Side-chain edits in a minibinder against a bacterial DUF3427 domain

The surface that the binder covers on this bacterial DUF3427 domain-containing protein is built mainly from strands and loops. The strands present several aromatic side chains, while the loops, including one near the N-terminus, add charged and polar groups. The binder is an 83-residue miniprotein, and each candidate is made from the best design so far and compared with it. All structures and effects on binding are computed, not measured.

Target sequence: MSSDKTNCPIFVNYHKSDDISGTTKYKDGFINKFEFQWMSKSKRTLKSPDVITIRENKIRLPLFIKKSNDEGTDFYYMGDVQPIDSSFKNDKLKDDKGKDVNVVTLVFKMNVPVEDNLYNYLTEANI

Starting binder sequence: QLSPEMKRIIKKNGIDPDKVEETTNPPPYIEEIFAFRPDGSVRKLKRISEAVLSKEKKKGATKVLLVVKDKNGNYEASVLDLN

The two are predicted to dock like this:
């Protein structure tokens, strides 16, 4: 089974809504204007096919970020990113009953750093 | 390089195609979104999301053109292949 994909767009809702389910406790987020920490979908390990496809870094990874669901529906196109191979880790996310769910975390390097005003806008709810 | 078909759609939408450069690192503000099928048909999209791209791919779209604009009104474009 071979993939004919040439890109894998990444869509992020930066600030999860206030959902009482509790599954949103771990957040994707900027480390700085150059690096974005990203968490995979639930029930993923380093051996999951979609994680492997990203890690191989053979296709484009366009990143799209929406500030929050409360801000409407429009994503910002952040440009393409590159996965940092050494950053890939098996990790855990707590569900609303406190049970661990497998995820993968990694860091994307932004091909172009985020412009100051957009960075502040996207991140402001954290401060 | 933007294809002649893409340049025609850009021009039809009031943007000078000669002033639009293709890039993978455009400014983030999406102005227009177009989905292209191999038969030459083009659909203008209102929004982009994982669900929208999946739906357009299932309908036979092979490319999506993102026309983006910085705060100074300068345009760039990015082409996503959906294959």
């Amino acid at each position: 089974m071979s993939s004919d994909k040439t890109n894998c767009p990444i869509f992020v809702n930066y600030h999860k809504s206030d959902d009482i389910s509790g599954t949103t406790k771990y957040k994707d987020g900027f480390i700085n204007k150059f690096e974005f920490q990203w968490m995979s979908k639930s029930k993923r390990t380093l051996k999951s096919p979609d994680v492997i496809t990203i890690r191989e870094n053979k296709i484009r990874l366009p990143l799209f970020i929406k500030k929050s669901n409360d801000e409407g529906t429009d994503f910002y196109y952040m440009g393409d990113v590159q996965p940092i191979d050494s950053s890939f880790k098996n990790d855990k996310l707590k569900d609303d009953k406190g049970k661990d769910v497998n995820v993968v975390t990694l860091v994307f390097k932004m091909n172009v750093p985020v412009e100051d005003n957009l960075y502040n806008y996207l991140t402001e709810a954290n401060i | 390089q933007l294809s002649p078909e893409m340049k025609r759609i850009i021009k039809k939408n009031g943007i000078d195609p000669d002033k639009v450069e293709e890039t993978t690192n455009p400014p983030p503000y999406i102005e227009e979104i177009f989905a292209f099928r191999p038969d030459g048909s083009v659909r203008k999209l209102k929004r982009i999301s994982e669900a929208v791209l999946s739906k357009e791919k299932k309908k036979g779209a092979t490319k999506v053109l993102l026309v983006v604009k910085d705060k100074n009104g300068n345009y760039e474009a990015s082409v996503l292949d959906l294959n």

The first candidate carries p.Glu76Tyr, in the binder's fourth strand, where the glutamate has no steady contact with the target. The modelled interface improves, and the edit is kept. The tyrosine makes no steady contact either. Binder Thr24 gains a contact with target Arg60 while binder Ser78 loses its hydrogen bond to it, but these shifts do not clearly explain the gain.

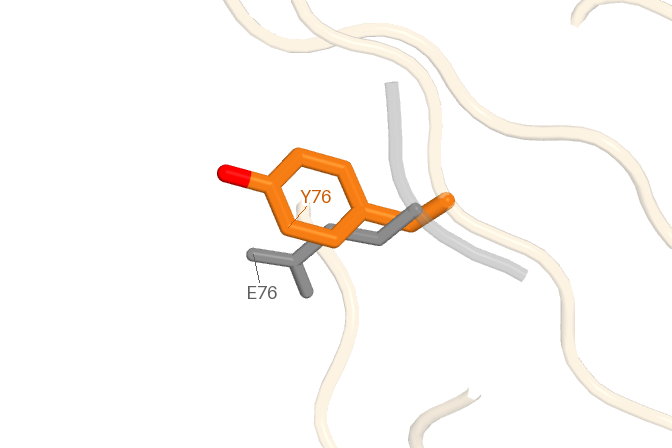
The p.Glu76Tyr edit, with the old side chain gray and the new one orange; target residues, blue in the close-ups, are too distant to appear here. Dashes in these pictures mark polar contacts in a single prediction; some don't hold up in repeat predictions, and the text doesn't count them.

The edit p.Ile48Ala shortens a loop residue that rests against target Phe11 and Phe64. This candidate is predicted to bind more weakly and is set aside. Alanine touches only Phe64, and binder Leu53 loses target Pro9. A methyl group is probably too small to bridge the two rings.

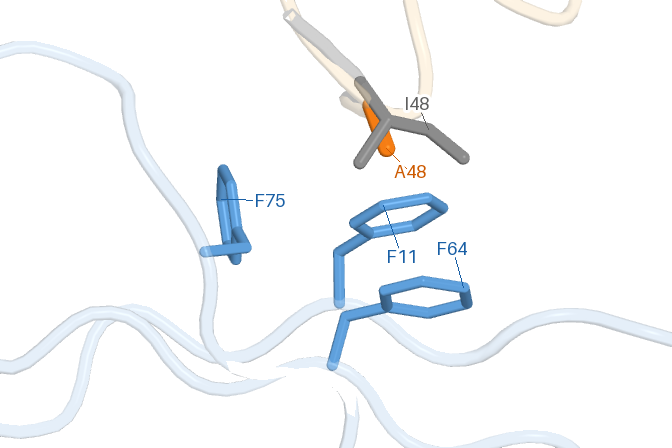
The p.Ile48Ala edit beside target Phe11, Phe64 and Phe75.

In another loop, p.Ile30Leu replaces a residue touching target Phe64 and Tyr77. Predicted binding is essentially unchanged, so isoleucine stays. Leucine retains only the Tyr77 contact, which suggests some latitude in the shape of this hydrophobic side chain.

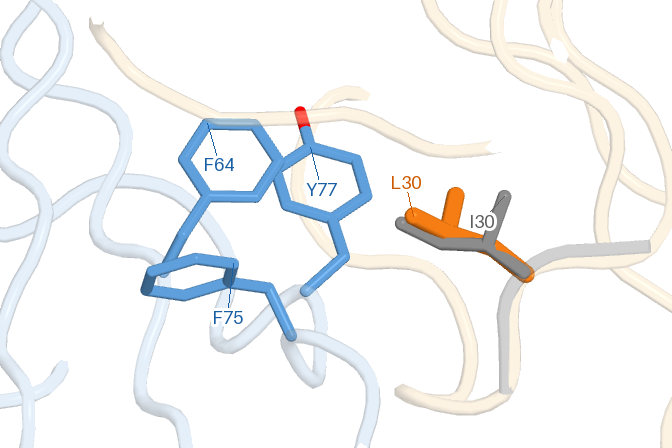
The p.Ile30Leu edit with target Phe64, Phe75 and Tyr77.

Its neighbour is changed by p.Tyr29Leu. The tyrosine lies against target Tyr76 and hydrogen-bonds to target Glu115. The modelled interface holds level, and the edit is not adopted. Leucine preserves the Tyr76 contact without the hydrogen bond, so nonpolar contact may be what matters here.

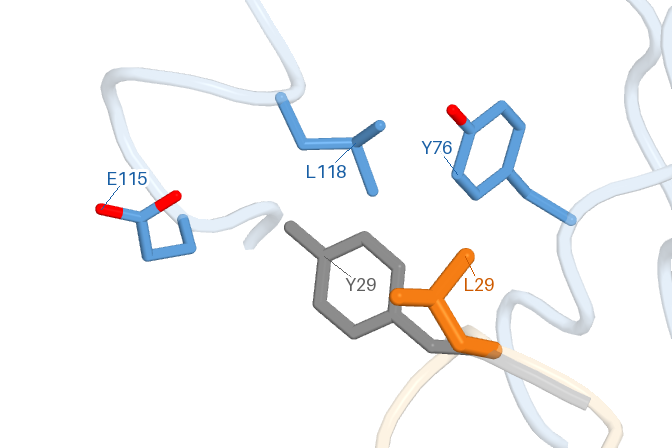
The p.Tyr29Leu edit near target Tyr76, Glu115 and Leu118.

The next candidate combines p.Tyr29Arg, at that same position, with p.Leu66Ser, which replaces a third-strand leucine touching target Phe64 and Tyr77. The modelled interface deteriorates sharply, and both edits are dropped. Neither new residue holds a steady contact. Stripping hydrophobic cover from the target's aromatic rings is the likely cost, although the two contributions cannot be separated.

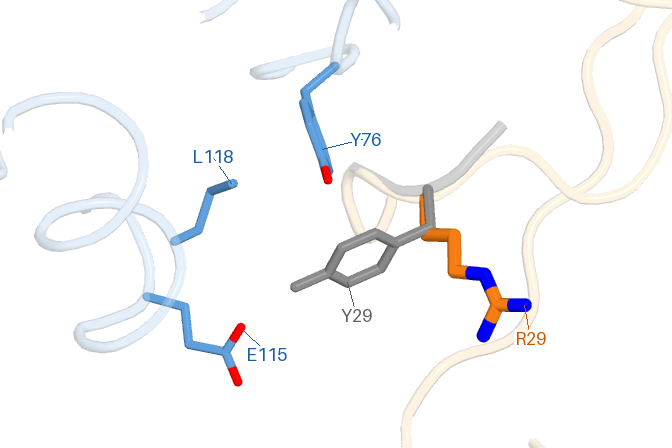
The p.Tyr29Arg edit with target Tyr76, Glu115 and Leu118.

Another pair is p.Pro26Ile and p.Glu50Arg. The loop proline contacts target Tyr77, while the glutamate, in the second helix, touches target Phe11 and forms a salt bridge with target Lys41. The candidate is predicted to bind much more weakly and is discarded. Isoleucine only grazes Tyr77 and target Val112, and arginine keeps Phe11 but loses the salt bridge. A positive charge near Lys41 is plausibly unfavourable, though the proline edit may also contribute.

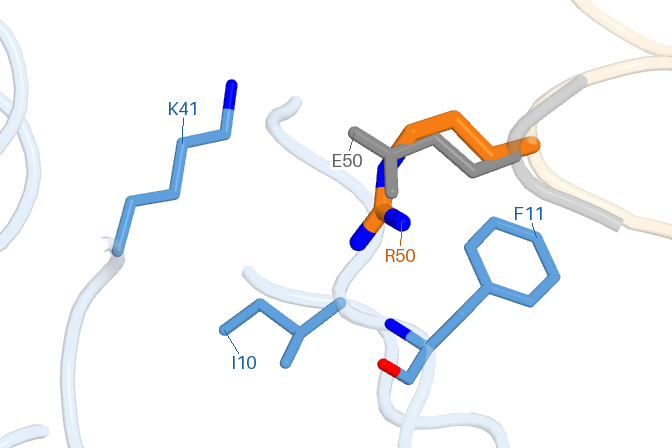
The p.Glu50Arg edit beside target Ile10, Phe11 and Lys41.

The edit p.Pro26Arg removes the same proline from target Tyr77, this time with p.Ser49Asn at a loop serine that brushes target Phe11 and Phe75. A large deterioration of the modelled interface follows, and neither is retained. Arginine scarcely reaches Tyr77, whereas asparagine settles against Phe75. Position 26 may accommodate larger side chains poorly, but neither of its substitutions has been seen alone.

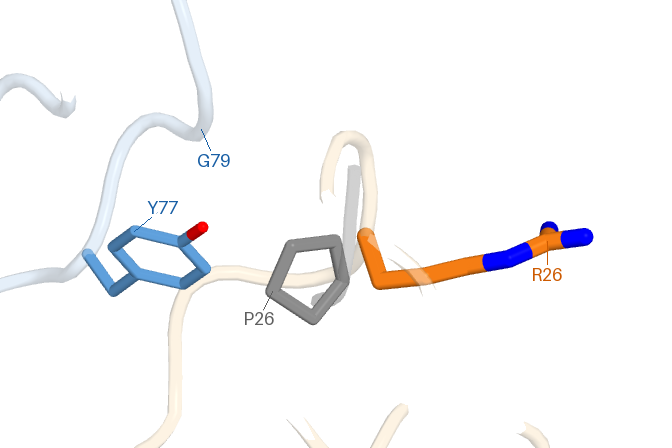
The p.Pro26Arg edit with target Tyr77 and Gly79.

With p.Ile48Tyr, an aromatic ring replaces the isoleucine touching target Phe11 and Phe64. Binding is predicted to be much weaker, so isoleucine remains. Tyrosine touches both rings, yet binder Leu53 again loses target Pro9. Taken with the alanine result, this suggests a site that needs a side chain of the right size, where extra bulk disturbs neighbouring contacts.

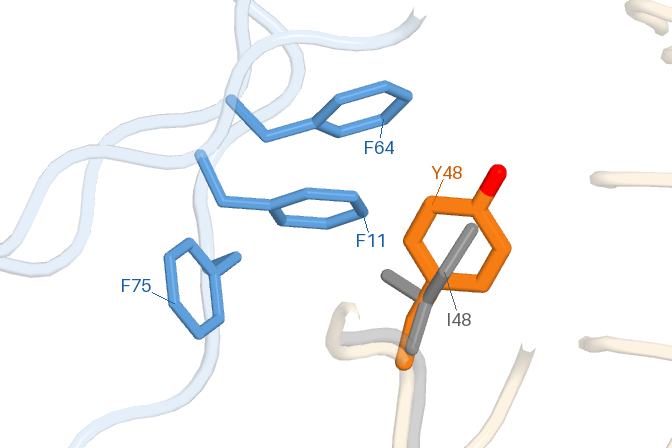
The p.Ile48Tyr edit among target Phe11, Phe64 and Phe75.

The following candidate joins p.Ile30Lys to p.Leu53Met. The isoleucine contacts target Phe64 and Tyr77, and the leucine, in the second helix, contacts target Pro9 and Phe11. The modelled interface deteriorates markedly, and the pair is rejected. Methionine keeps both of the leucine's partners, but lysine turns to target Tyr76 and Asp74, forming a salt bridge with the latter. Binder Pro28 loses its backbone hydrogen bond with Tyr77, binder Tyr29 leaves Tyr76, and the binder's salt bridge to target Lys41 breaks. The lysine may displace its loop, at a cost that one new ion pair cannot repay.

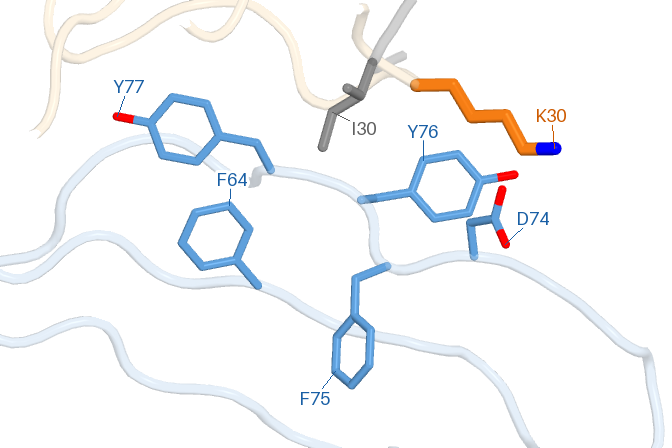
The p.Ile30Lys edit with target Phe64, Asp74, Phe75, Tyr76 and Tyr77.

On its own, p.Leu66Lys puts a charge in place of the leucine lying against target Phe64 and Tyr77. The candidate is predicted to bind far more weakly and goes no further. Its placement is too uncertain for new contacts to be described. Burying a charge against aromatic rings is probably costly, and the earlier serine result is also consistent with a need for hydrophobicity here.

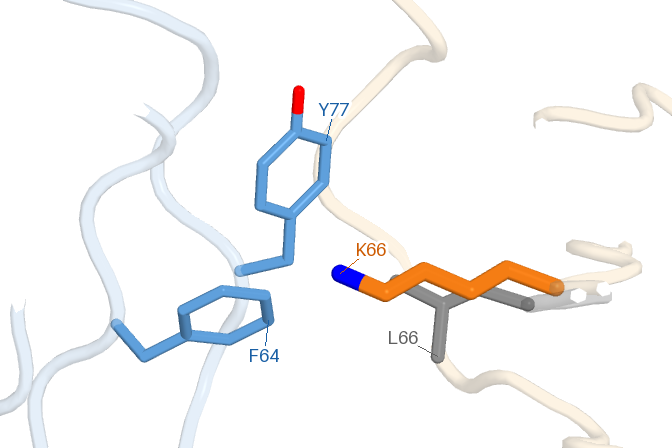
The p.Leu66Lys edit beside target Phe64 and Tyr77.

Two conservative edits, p.Ile9Val and p.Ser78Thr, come next. The isoleucine, in the first helix, has no steady target contact, while the fourth-strand serine touches and hydrogen-bonds to target Tyr77. The modelled interface improves, and both are carried forward. Valine likewise makes no steady contact. Threonine stays against Tyr77 but hydrogen-bonds to target Arg60 instead, as binder Leu66 loses Tyr77 and binder Thr24 shifts from Arg60 to target Asp80. Threonine suits strands and adds a methyl group while keeping a hydroxyl, which may help, though neither edit is isolated.

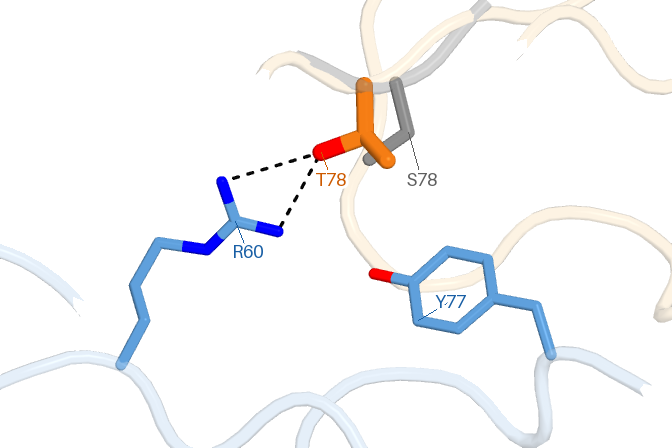
The p.Ser78Thr edit with target Arg60 and Tyr77.

The pair p.Tyr29Phe and p.Leu80Ser alters the binder's contact with target Tyr76 and a fourth-strand leucine touching target Pro62 and Phe64. Much weaker binding is predicted, and the pair is dropped. Phenylalanine still meets Tyr76, but serine only skims target Asn7, Arg60 and Pro62. Since position 29 tolerated leucine earlier, the loss of nonpolar bulk at position 80 is the likelier cause.

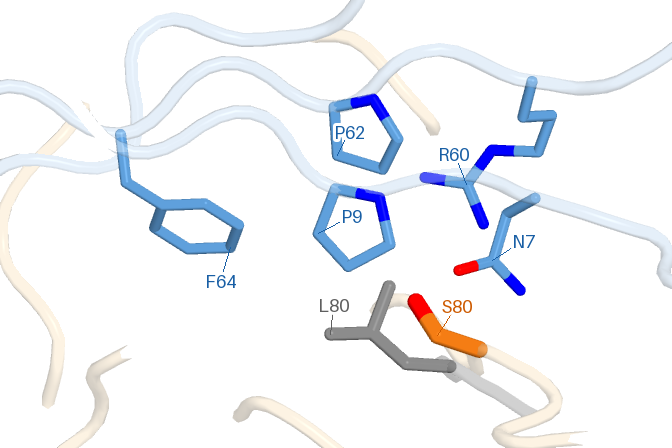
The p.Leu80Ser edit with target Asn7, Pro9, Arg60, Pro62 and Phe64.

In the next candidate, p.Pro26Gly replaces the proline against target Tyr77, and p.Val68Phe enlarges a third-strand residue with no steady target contact. It is predicted to bind more tightly and becomes the best design so far. Glycine lightly touches Tyr77 and target Gly79, while phenylalanine now lies against Tyr77. The backbone of binder Thr24 gains a hydrogen bond to that tyrosine, and binder Ile30 loses contact with it. The new ring may fill space that glycine vacates, but the credit belongs to the pair.

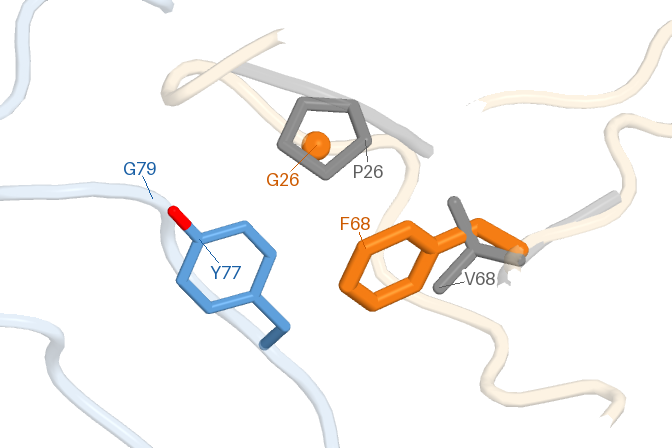
The p.Pro26Gly and p.Val68Phe edits near target Tyr77 and Gly79.

The edit p.Leu53Phe enlarges the helical residue that covers target Pro9 and Phe11. The modelled interface is about the same, and leucine is retained. Phenylalanine meets the same two partners, so the site appears to accept a ring without profiting from it.

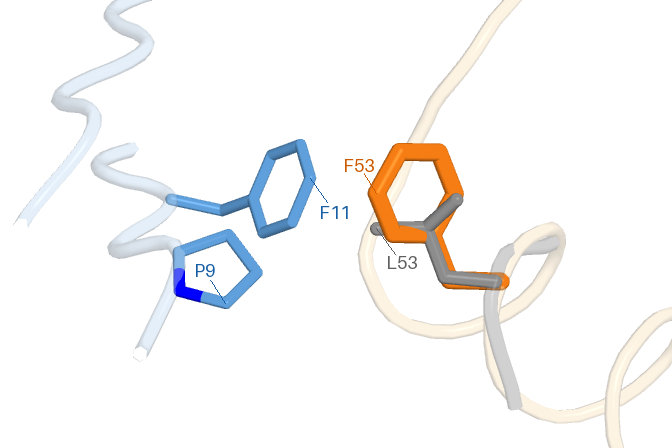
The p.Leu53Phe edit beside target Pro9 and Phe11.

Next, p.Asn25Asp accompanies p.Ile48Asn. The loop asparagine hydrogen-bonds to target Asn111 and touches target Val112, and the isoleucine spans target Phe11 and Phe64. The modelled interface deteriorates, so neither edit is kept. Aspartate preserves both contacts, whereas the new asparagine loses Phe64. Binder Ser49, Leu53 and Leu80 also lose target Phe75, Pro9 and Pro62, respectively. A polar amide at position 48 is the more probable cause, in keeping with the sensitivity already seen there.

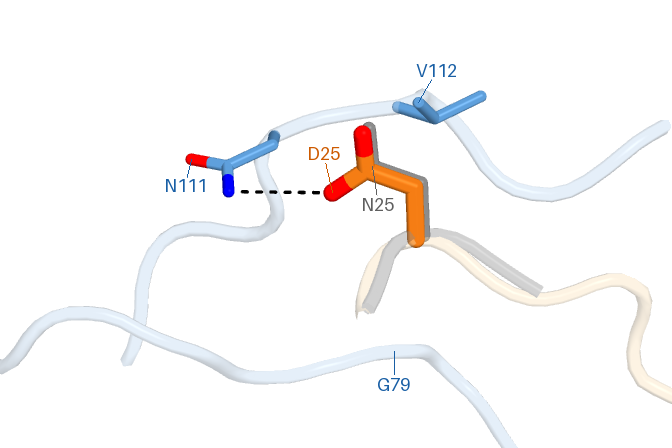
The p.Asn25Asp edit with target Gly79, Asn111 and Val112.

At the binder's C-terminus, p.Asp81Asn is paired with p.Asn83Glu. The aspartate makes a backbone hydrogen bond to target Asn7, and the asparagine hardly touches target Asp4 and Lys5. Predicted binding shows no clear change, and the pair is not adopted. Asn81 makes additional hydrogen bonds along the target from Asp4 to Asn7, while Glu83 remains peripheral. These bonds may merely replace bonds to water.

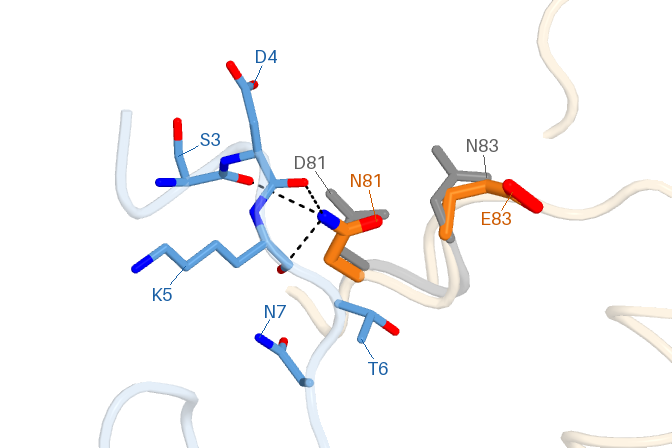
The p.Asp81Asn and p.Asn83Glu edits along target Ser3, Asp4, Lys5, Thr6 and Asn7.

The edit p.Asp81Tyr places a ring at the same position, where the backbone bonds to target Asn7. Again the modelled interface neither improves nor deteriorates appreciably, and aspartate stays. Tyrosine lies along target Lys5, Thr6 and Asn7 and keeps backbone hydrogen bonding. This stretch seems largely indifferent to the side chain offered.

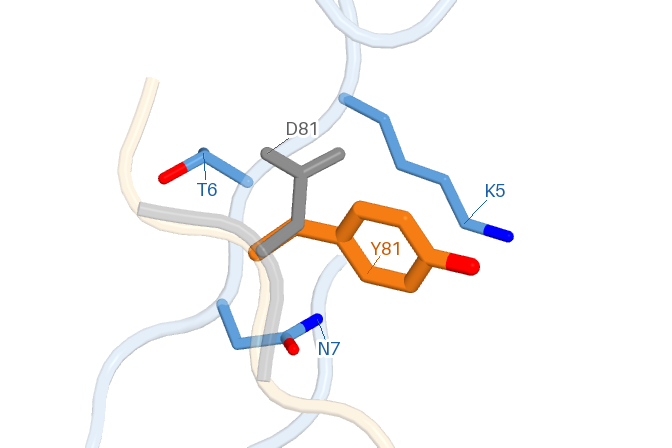
The p.Asp81Tyr edit with target Lys5, Thr6 and Asn7.

Adjacent loop residues change in p.Thr23Ile and p.Thr24Met. Thr23 only brushes target Tyr77, whereas Thr24 bonds to it through the backbone and both touches and pairs backbones with target Asp80. The candidate is predicted to bind much more weakly and is rejected. Isoleucine makes no steady contact. Methionine keeps the Tyr77 bond and still touches Asp80, but the backbone pairing disappears, and binder Tyr29 loses target Glu115. One or both edits may distort the loop.

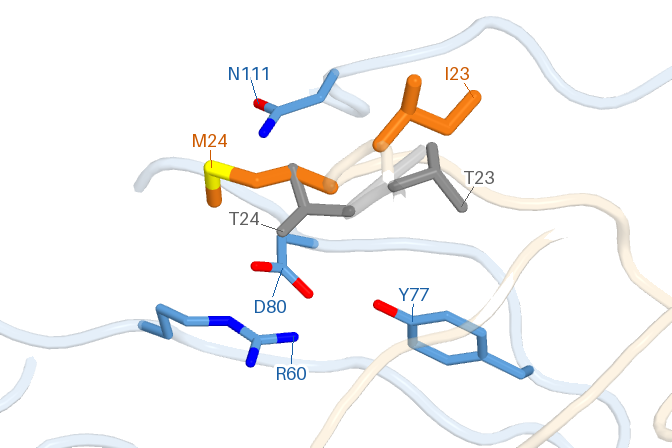
The p.Thr23Ile and p.Thr24Met edits with target Arg60, Tyr77, Asp80 and Asn111.

The best design overall therefore carries p.Ile9Val, p.Pro26Gly, p.Val68Phe, p.Glu76Tyr and p.Ser78Thr. It is predicted to bind much more tightly than the starting design, with a confidently modelled interface.

Final binder sequence: QLSPEMKRVIKKNGIDPDKVEETTNGPPYIEEIFAFRPDGSVRKLKRISEAVLSKEKKKGATKVLLVFKDKNGNYYATVLDLN

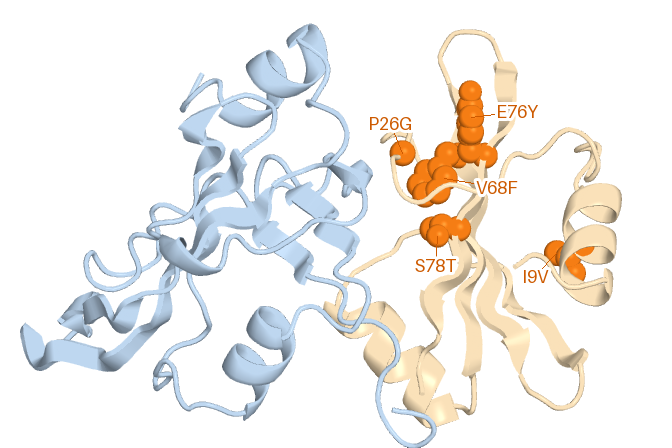
The whole final complex, with the target pale blue, the binder pale orange and side chains that differ from the start as orange spheres.

For this target, the predictions favour well-fitted hydrophobic cover over Pro9, Phe11, Pro62, Phe64, Tyr76 and Tyr77. On the binder, isoleucine suits position 48 better than the smaller, larger or polar residues tried, and leucine suits positions 66 and 80. Positions 29, 30 and 53 accept alternative nonpolar side chains. Around target Tyr77, the favoured arrangement pairs binder Gly26 with Phe68 and keeps Thr78, which also bonds to target Arg60.

The favoured designs also preserve backbone hydrogen bonds from binder Thr24 and Pro28 to target Asp80 and Tyr77, and salt bridges from binder Glu50 and Arg47 to target Lys41 and Asp74. Extra contacts with the target's N-terminal loop bring no evident predicted benefit. The changes to avoid are charged or small polar residues over the hydrophobic patch and, on the less certain evidence of paired edits, a positive charge facing target Lys41 or bulkier side chains at binder positions 23, 24 and 26.